# Antibody variants against an archaeal dinitrogenase iron-molybdenum cofactor biosynthesis domain-containing protein

Target sequence: MKVAIVHNKENDLSPLDMGEIISIVDTDEKKVSQYENPGFERVPGGKEIAMATILRLKPDALIVKDGMMCPGSYRMSMGRIKFAYLQEEKLDDVLPKLENVGDFLTDDIPVDVYREDD

Starting Fv, with heavy (HC) and light (LC) chains each numbered sequentially: VH: QVQLVQSGAEVKKPGASVKVSCKASGYTFTDHSMHWVRQAPGQGLEWMGRIVPDNGDTKYAPRLQDRVTMTRDTSTSTVYMELSSLRSEDTAVYYCARINYEDEFYPDYWGQGTTVTVSS VL: DVVMTQSPLSLPVTLGQPASISCKSSQSLLLFMGFQWLNWFQQRPGQSPRRLIYEASDRASGVPDRFSGSGSGTDFTLKISRVEAEDVGVYYCMQIDEEPYTFGQGTRLEIK

In silico complex, binder last:
Amino acid sequence: MKVAIVHNKENDLSPLDMGEIISIVDTDEKKVSQYENPGFERVPGGKEIAMATILRLKPDALIVKDGMMCPGSYRMSMGRIKFAYLQEEKLDDVLPKLENVGDFLTDDIPVDVYREDD
Amino acid sequence: QVQLVQSGAEVKKPGASVKVSCKASGYTFTDHSMHWVRQAPGQGLEWMGRIVPDNGDTKYAPRLQDRVTMTRDTSTSTVYMELSSLRSEDTAVYYCARINYEDEFYPDYWGQGTTVTVSS
Amino acid sequence: DVVMTQSPLSLPVTLGQPASISCKSSQSLLLFMGFQWLNWFQQRPGQSPRRLIYEASDRASGVPDRFSGSGSGTDFTLKISRVEAEDVGVYYCMQIDEEPYTFGQGTRLEIK
């Protein structure tokens, strides 16, 4: 299973437009591939650009937190990937949970994940 | 169907200001950015700037930054572009154009254009 | 600012023959994962610009398949496989990678 995670250089999980790095974790091959996020700090449209990038990487799932997305980026993702809603703030805390990520997958995430930008 | 309908032609003297409107319909006005592009007679296209209708955030082309102001009215789904201290080289057709960030990231719909003539 | 340079600026073409328009950018538009925010527009006489190609090579909805885009990085090409009378107009490339967004000078296509 391939799981996408957006985070900054300090490995903090970040909103789609505030993380420099998109990590793809292959839980079967047990490898991590890291990519630049072209949506990082891009105004306007950074979250949508990040989502377009994630979708081109063809992950099975995206790790999400409150405030990570916007309505537009959520609409782009619908029917194309699943989500894992987790409480962890750091990449190192998320990685151990990915062995069982299949137990957390959902299509239905809290509105607080994708509510409108400022 | 998406439509962008602009205000009518304007004739101005040098030093005046002009305000052009662009009324959007057929989509959720606050979901996409609105851009202004102008075209002088017989010339190419020049990007003037854009506004994000959701929060009113603006960015202008550096050459026009001191003279251009863009605003929006979400209750009427309308954006406005005002250009002050008009000069003869500001004679052009002014277009509004929507950029769709959820899809292909290009200006997908254009207004019909507004001719602004600056002459003494 | 990213400078976009088109050639030729004038392109007379015999009806039914192919046409090719070049667009060069002053910096690479190739982003991570192959994004290239290079667009092509057609402006028919007396009309607003209309969308043709996005992402350098993808046809916009409703654009005939005789139009194709290609290229990468700094060098891009718009091709029309068989020019029709309705193709008369001016063609522009545009980059939206970096604000201020910029256009090529335009290529006027005419039937000779």
């Amino acid at each position: 299973m391939k799981v996408a995670i957006v985070h900054n250089k300090e490995n903090d999980l970040s909103p789609l437009d505030m993380g420099e790095i998109i990590s793809i974790v292959d839980t079967d091959e047990k490898k991590v591939s890291q990519y630049e996020n072209p949506g990082f700090e891009r105004v306007p449209g950074g979250k949508e650009i990040a989502m377009a990038t994630i979708l081109r990487l063809k992950p099975d799932a995206l790790i999400v937190k409150d405030g990570m997305m916007c309505p537009g980026s959520y609409r782009m993702s619908m029917g194309r990937i699943k989500f894992a809603y987790l409480q962890e703030e750091k990449l190192d805390d998320v990685l151990p949970k990915l062995e069982n990520v299949g137990d957390f997958l959902t299509d239905d995430i809290p509105v607080d994940v994708y509510r409108e930008d400022d | 169907q998406v439509q962008l309908v602009q205000s009518g032609a304007e004739v101005k003297k040098p030093g005046a200001s002009v305000k052009v409107s662009c009324k959007a319909s057929g989509y959720t006005f606050t979901d996409h950015s609105m851009h202004w592009v102008r075209q002088a007679p017989g010339q190419g296209l020049e990007w003037m700037g854009r506004i994000v209708p959701d929060n009113g955030d603006t960015k202008y082309a550096p050459r026009l930054q001191d003279r251009v102001t863009m605003t929006r009215d979400t209750s009427t789904s309308t954006v406005y572009m005002e250009l002050s201290s008009l000069r003869s080289e500001d004679t052009a057709v002014y277009y509004c154009a929507r950029i769709n960030y959820e899809d292909e990231f290009y200006p997908d719909y254009w207004g019909q254009g507004t001719t602004v003539t600056v002459s003494s | 600012d990213v400078v976009m340079t088109q050639s030729p600026l004038s392109l007379p073409v015999t009806l039914g023959q192919p046409a090719s328009i070049s667009c060069k950018s002053s910096q690479s538009l190739l982003l991570f994962m192959g994004f290239q925010w290079l667009n092509w527009f057609q402006q028919r006489p007396g009309q607003s610009p209309r969308r043709l190609i996005y992402e350098a090579s993808d046809r916009a909805s409703g654009v005939p398949d005789r139009f194709s885009g290609s290229g990468s990085g700094t060098d891009f090409t718009l091709k029309i496989s068989r020019v029709e009378a309705e193709d008369v107009g001016v063609y522009y490339c545009m980059q939206i990678d970096e604000e201020p967004y910029t256009f090529g000078q335009g290529t006027r296509l005419e039937i000779k």

All structures are modeled, and the binding outcomes drawn from them are predictions rather than measurements.

## CDR-L1, CDR-L3 and the heavy-chain loops

The first mutant, LC Phe32Pro, has higher predicted affinity than the start. The starting antibody has no reliable placement on the target, whereas the mutant settles with LC Pro32 against target Glu36 and Pro38. Proline restricts the backbone and may hold CDR-L1 in a suitable shape. This mutant becomes the incumbent, the design that subsequent mutants are built on and compared with.

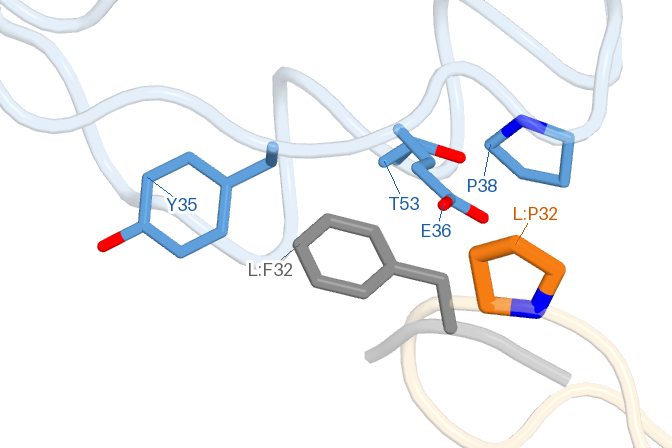
LC Phe32Pro near target Tyr35, Glu36, Pro38 and Thr53, with the old side chain gray, the new one orange and target residues blue. Throughout, dashed lines are the polar contacts of just the one model drawn; the text follows the consensus of the predictions, so the two can differ.

Combining HC Glu102Phe, LC Pro32Lys and LC Asp97Leu is strongly disfavored by the calculation. The edits remove the proline and the salt bridges from HC Glu102 to target Arg75 and from LC Asp97 to target Arg42. No dependable binding geometry remains, and any of these losses could contribute.

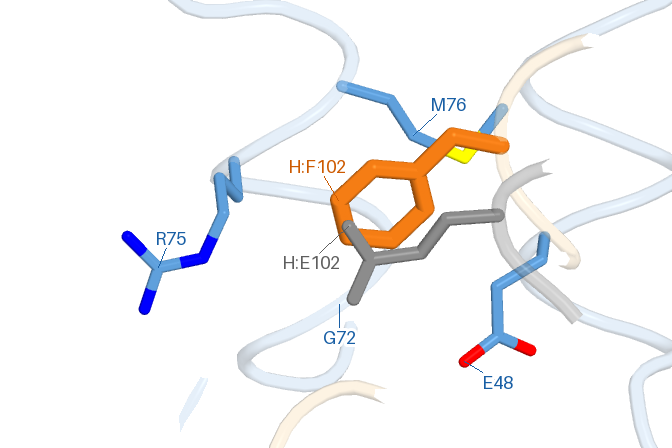
HC Glu102Phe with target Glu48, Gly72, Arg75 and Met76.

With HC His32Tyr, HC Phe105Leu and LC Met33Phe, predicted affinity is far lower and the placement uncertain. In the incumbent, HC His32 makes no lasting contact, HC Phe105 rests on target Ile49, and LC Met33 lies against target Tyr35, Thr53 and Leu57. A rigid ring may fit that patch less well than flexible methionine, although this edit is not isolated.

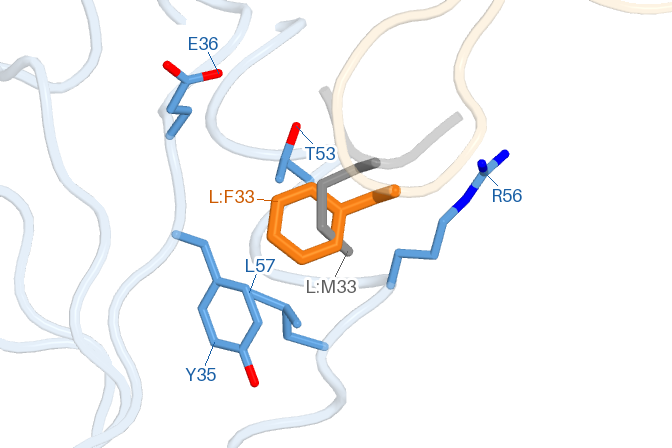
LC Met33Phe with target Tyr35, Thr53, Arg56 and Leu57.

LC Asp97Pro alone is predicted to be highly deleterious. The aspartate holds target Arg42 through a salt bridge and a backbone hydrogen bond. Proline lacks both the charge and an amide hydrogen, and it constrains the loop, which may explain why the modeled complex loses definition.

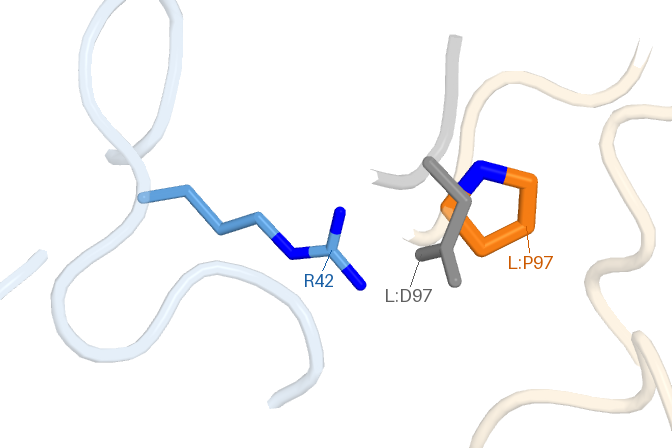
LC Asp97Pro beside target Arg42.

## The target's Pro44 loop and nearby helices

The pair HC Ser33Asp and LC Tyr101Phe is far inferior by the score. Both original residues only graze target Pro44, so their contacts do little to explain why the mutant cannot be placed reliably.

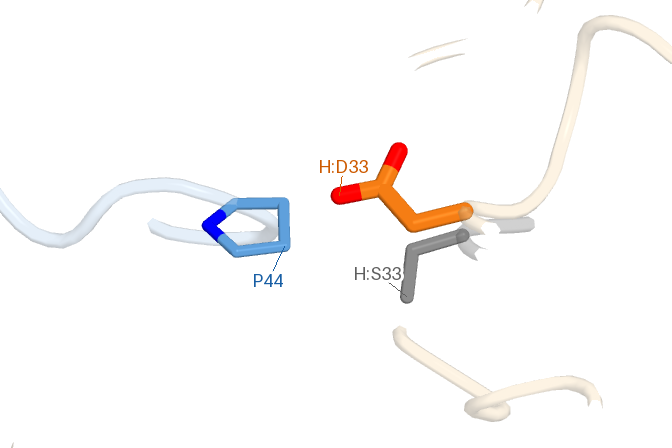
HC Ser33Asp near target Pro44, with the mutant superposed on the incumbent's pose.

The calculation disfavors HC Arg50His, HC Tyr101Phe and LC Leu31Ile together. Of the replaced residues, HC Tyr101 is the most engaged, lying against target Pro44, Gly45 and Glu48. HC Arg50 brushes target Val43 and Pro44, and LC Leu31 just reaches target Arg42. The mutant's own contacts are too uncertain to identify a cause.

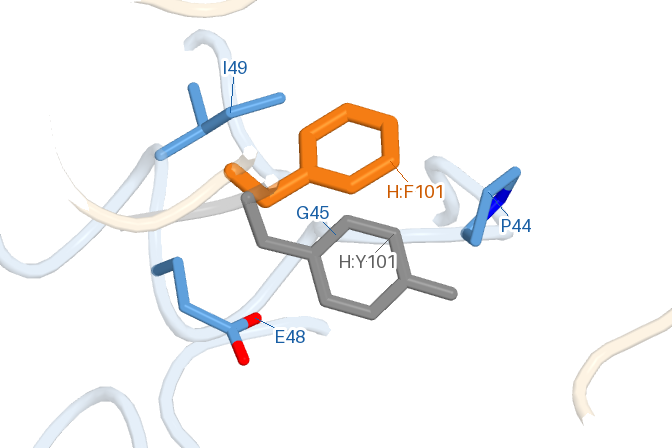
HC Tyr101Phe with target Pro44, Gly45, Glu48 and Ile49.

A mutant carrying HC Tyr101Phe, HC Glu102Phe and LC Trp37Phe is predicted to be roughly neutral, and the incumbent stands. HC Phe101 keeps target Pro44 and Gly45 but exchanges Glu48 for Ile49. HC Phe102 gives up the bridge to target Arg75 and adds Glu48 to its contacts with Gly72 and Met76. LC Phe37 retains target Ile49 but loses Arg42, while HC Phe105 gains target Ala52. New packing may offset what is lost.

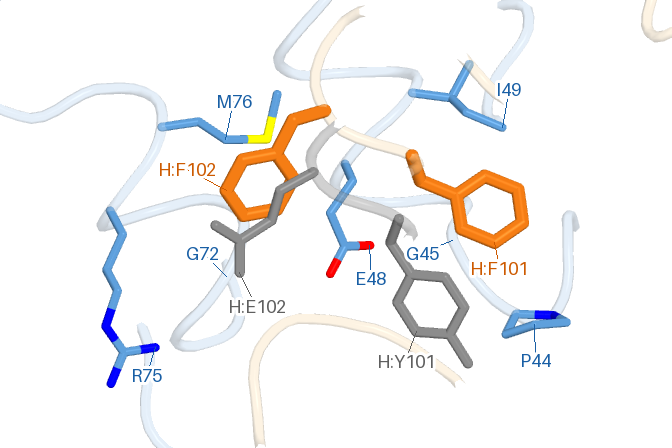
HC Glu102Phe and Tyr101Phe with target Pro44, Glu48, Ile49, Arg75 and Met76.

On its own, HC Glu102Phe gives much lower predicted affinity and no settled complex. Losing the bridge to target Arg75 may matter, but the preceding mutant tolerates that loss. The effect of this phenylalanine therefore appears to depend on the residues that accompany it.

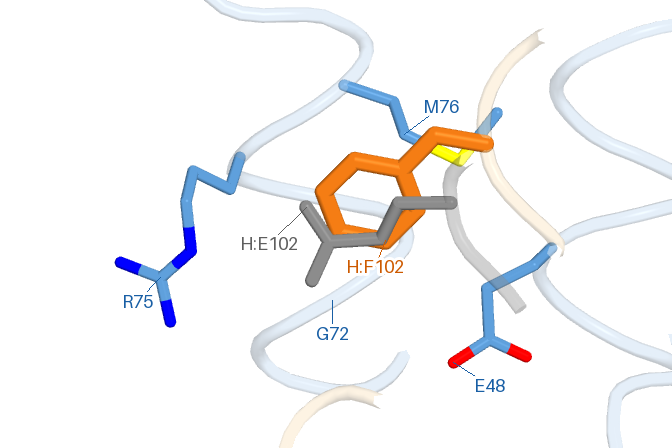
HC Glu102Phe among target Glu48, Gly72, Arg75 and Met76.

HC Tyr101Met is heavily disfavored. The antibody no longer docks consistently, suggesting that a flat ring suits target Pro44 and Gly45 better than a flexible chain does. Phenylalanine preserves those contacts in at least one combination.

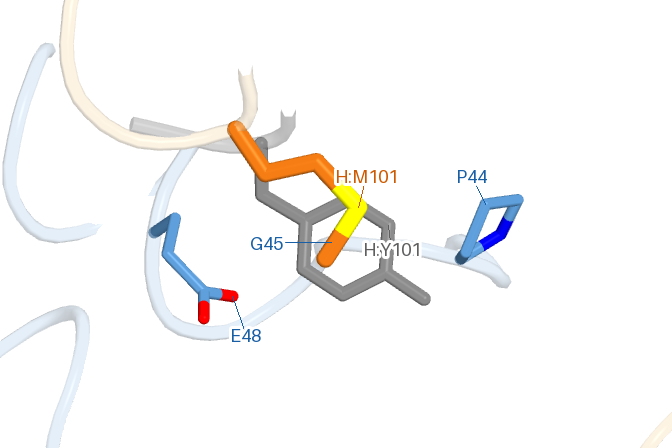
HC Tyr101Met with target Pro44, Gly45 and Glu48.

## Charged residues in CDR-H2 and the light chain

HC Arg50Asn, HC Asp54Glu and LC Glu99Ile together are markedly inferior by the score and leave the binding mode unresolved. HC Arg50 and LC Glu99 touch target Val43 and Pro44 only lightly. HC Asp54 sits near the like-charged target Glu116, a repulsion that glutamate would not be expected to relieve. These contacts do not account for so large a decline.

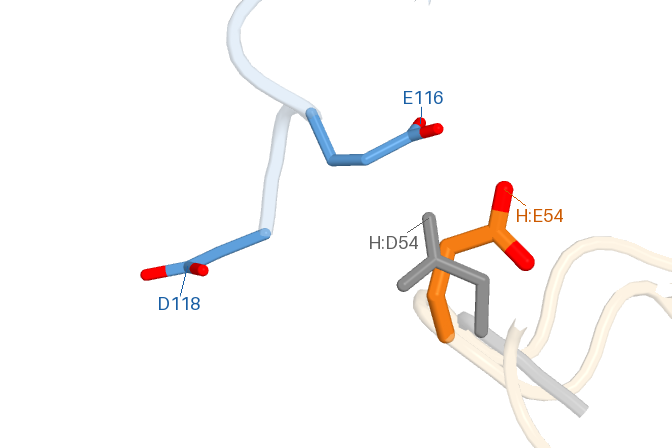
HC Asp54Glu near target Glu116 and Asp118.

For HC Arg50Lys, predicted affinity is far lower. The charge is conserved, yet no clear placement emerges. Arginine's slight contact with the target cannot explain this; its guanidinium group may instead support the antibody's own loops.

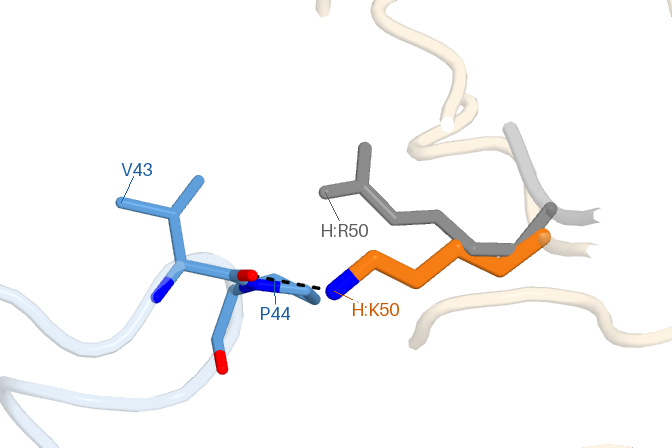
HC Arg50Lys beside target Val43 and Pro44.

LC Glu55Tyr, in CDR-L2, is predicted to be strongly deleterious. The glutamate forms a salt bridge with Arg56 on a target helix. Neutral tyrosine cannot replace that pairing, a plausible reason for the poorly defined complex.

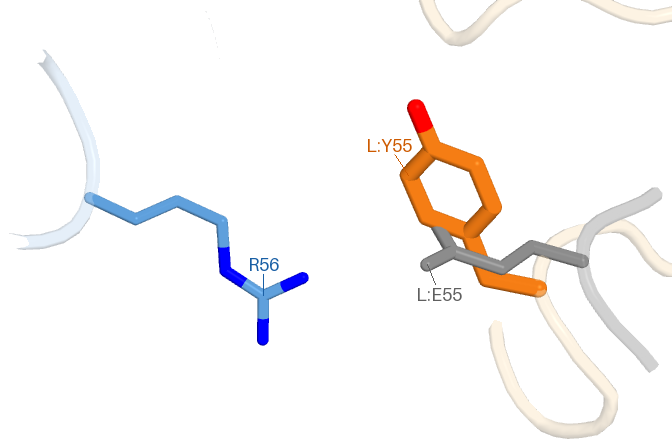
LC Glu55Tyr beside target Arg56.

## Packing around CDR-H3 and CDR-L1

The combination of HC Val52Leu, HC Tyr106Trp and LC Trp37Phe is strongly favored by the calculation and becomes the incumbent. Contacts change little: HC Leu52 still meets target Pro44, LC Phe37 still meets target Arg42 and Ile49, and HC Trp106, like the tyrosine, has no persistent target partner. HC Asp54 is no longer close to target Glu116, which may ease repulsion. The gain is otherwise unexplained and cannot be assigned to one edit.

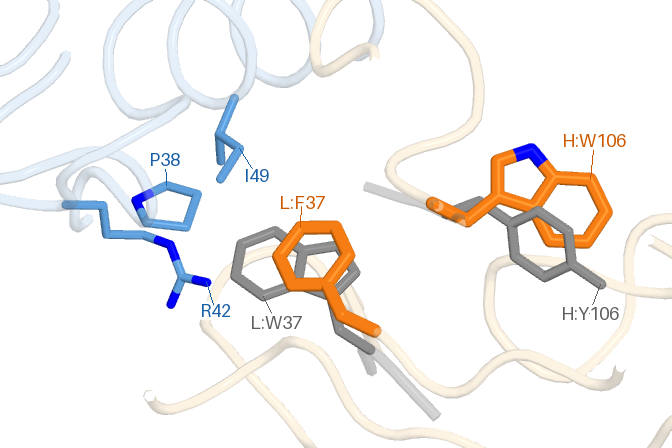
LC Trp37Phe and HC Tyr106Trp, with target Pro38, Arg42 and Ile49.

Against this incumbent, the mutant with HC Asp31Met, HC Phe105Ile and LC Ile96Leu is inferior by the score. HC Met31 trades a salt bridge with target Arg75 for packing against Pro71 and Arg75. The smaller HC Ile105 keeps target Ile49 but loses Glu48, and LC Leu96 preserves a backbone hydrogen bond to target Arg42. HC Asp54 again approaches target Glu116, so both charge and packing may suffer.

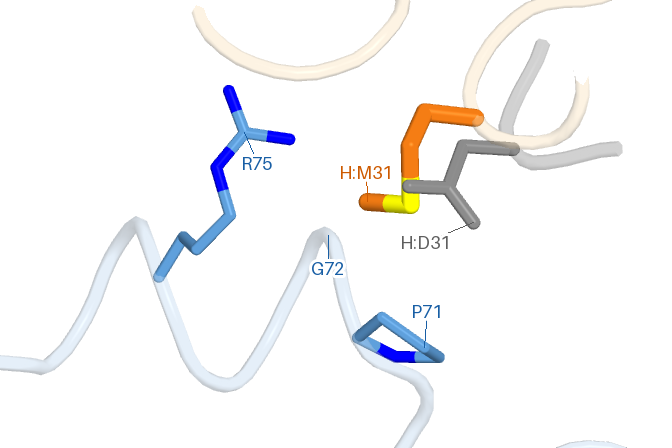
HC Asp31Met with target Pro71, Gly72 and Arg75.

LC Pro32Met lowers predicted affinity. Methionine still contacts target Glu36 and Pro38, but the heavy-chain contacts shift. HC Asp31 loses its bridge to target Arg75, HC Glu102 leaves target Gly72, and HC Tyr101 exchanges target Pro44 for Ile49. HC Glu104 gains a bridge to target Arg80 and HC Phe105 reaches target Met76, apparently without compensating. Proline's advantage over both methionine and phenylalanine suggests a role in loop shape.

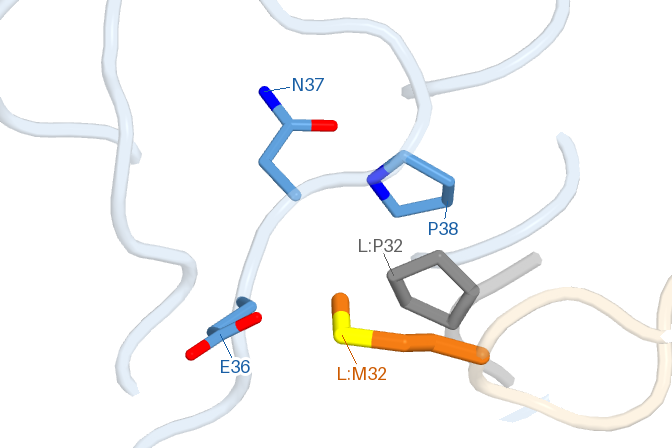
LC Pro32Met with target Glu36, Asn37 and Pro38.

Pairing HC Glu102Phe with HC Phe105Trp is predicted to be highly beneficial, and both edits are kept. HC Phe102 leaves target Gly72 and Arg75 to lie against Glu48, Ile49, Ala52 and Met76. The ring at HC 105 moves from target Glu48 and Ile49 to Leu55, Met76 and Arg80, and the residue gains a backbone hydrogen bond to Arg75. HC Glu104 bridges to target Arg80, while HC Tyr101 reaches target Ile49 and replaces its packing against Pro44 with a hydrogen bond to that residue's backbone. The bridge from HC Asp31 to target Arg75 and the contact of HC Leu52 with target Pro44 are lost. The two rings appear to cooperate, one filling the space the other vacates, although no mutant isolates the tryptophan.

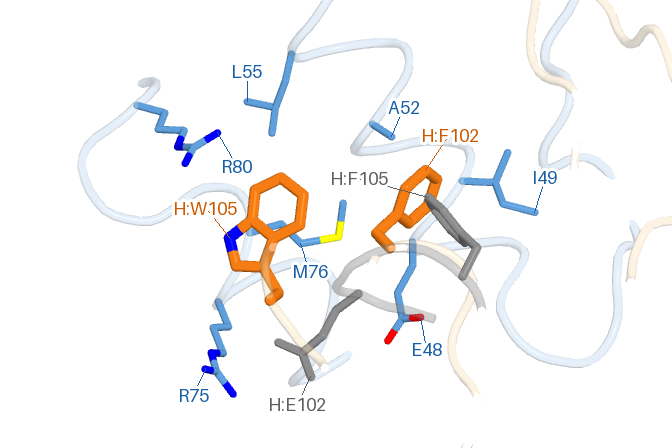
HC Glu102Phe and Phe105Trp with target Glu48, Ile49, Ala52, Leu55, Arg75, Met76 and Arg80, the previous binder superposed on the new pose.

## The interface as a whole

This last mutant is the best overall, with far higher predicted affinity than the start. It carries HC Val52Leu, Glu102Phe, Phe105Trp and Tyr106Trp, together with LC Phe32Pro and Trp37Phe.

Final sequence: VH: QVQLVQSGAEVKKPGASVKVSCKASGYTFTDHSMHWVRQAPGQGLEWMGRILPDNGDTKYAPRLQDRVTMTRDTSTSTVYMELSSLRSEDTAVYYCARINYFDEWWPDYWGQGTTVTVSS VL: DVVMTQSPLSLPVTLGQPASISCKSSQSLLLPMGFQFLNWFQQRPGQSPRRLIYEASDRASGVPDRFSGSGSGTDFTLKISRVEAEDVGVYYCMQIDEEPYTFGQGTRLEIK

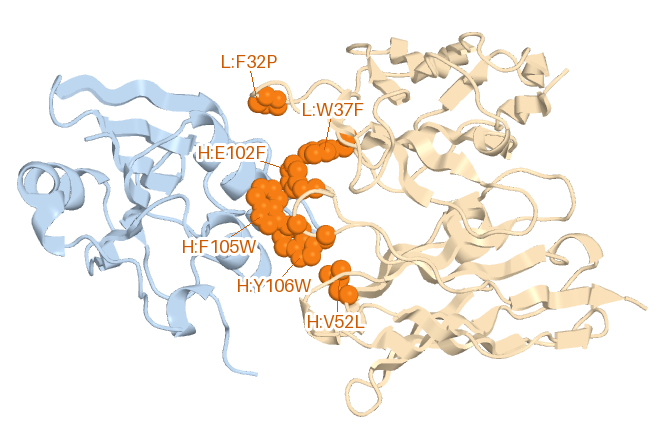
The final complex, with the target pale blue, the binder pale orange and side chains that differ from the start as orange spheres.

The predictions favor an aromatic CDR-H3 spread over the target's helices. HC Tyr101 meets the Pro44 loop, HC Phe102 and Trp105 cover the surface around target Ile49, Leu55 and Met76, and HC Trp106 now contacts target Glu48, Gly72, Arg75 and Met76. In CDR-L1, they favor proline at position 32, accompanied by hydrophobic Met33, Phe35 and Phe37. Acidic side chains match the target's arginines: LC Asp97 with Arg42, LC Glu55 with Arg56, and HC Glu104 with Arg80.

The calculations argue against removing those light-chain acids, giving up the ring at HC 101, or replacing HC Arg50, even with lysine. They support phenylalanine at HC 102 only with suitable accompanying edits, most clearly in the design with tryptophans at HC 105 and 106.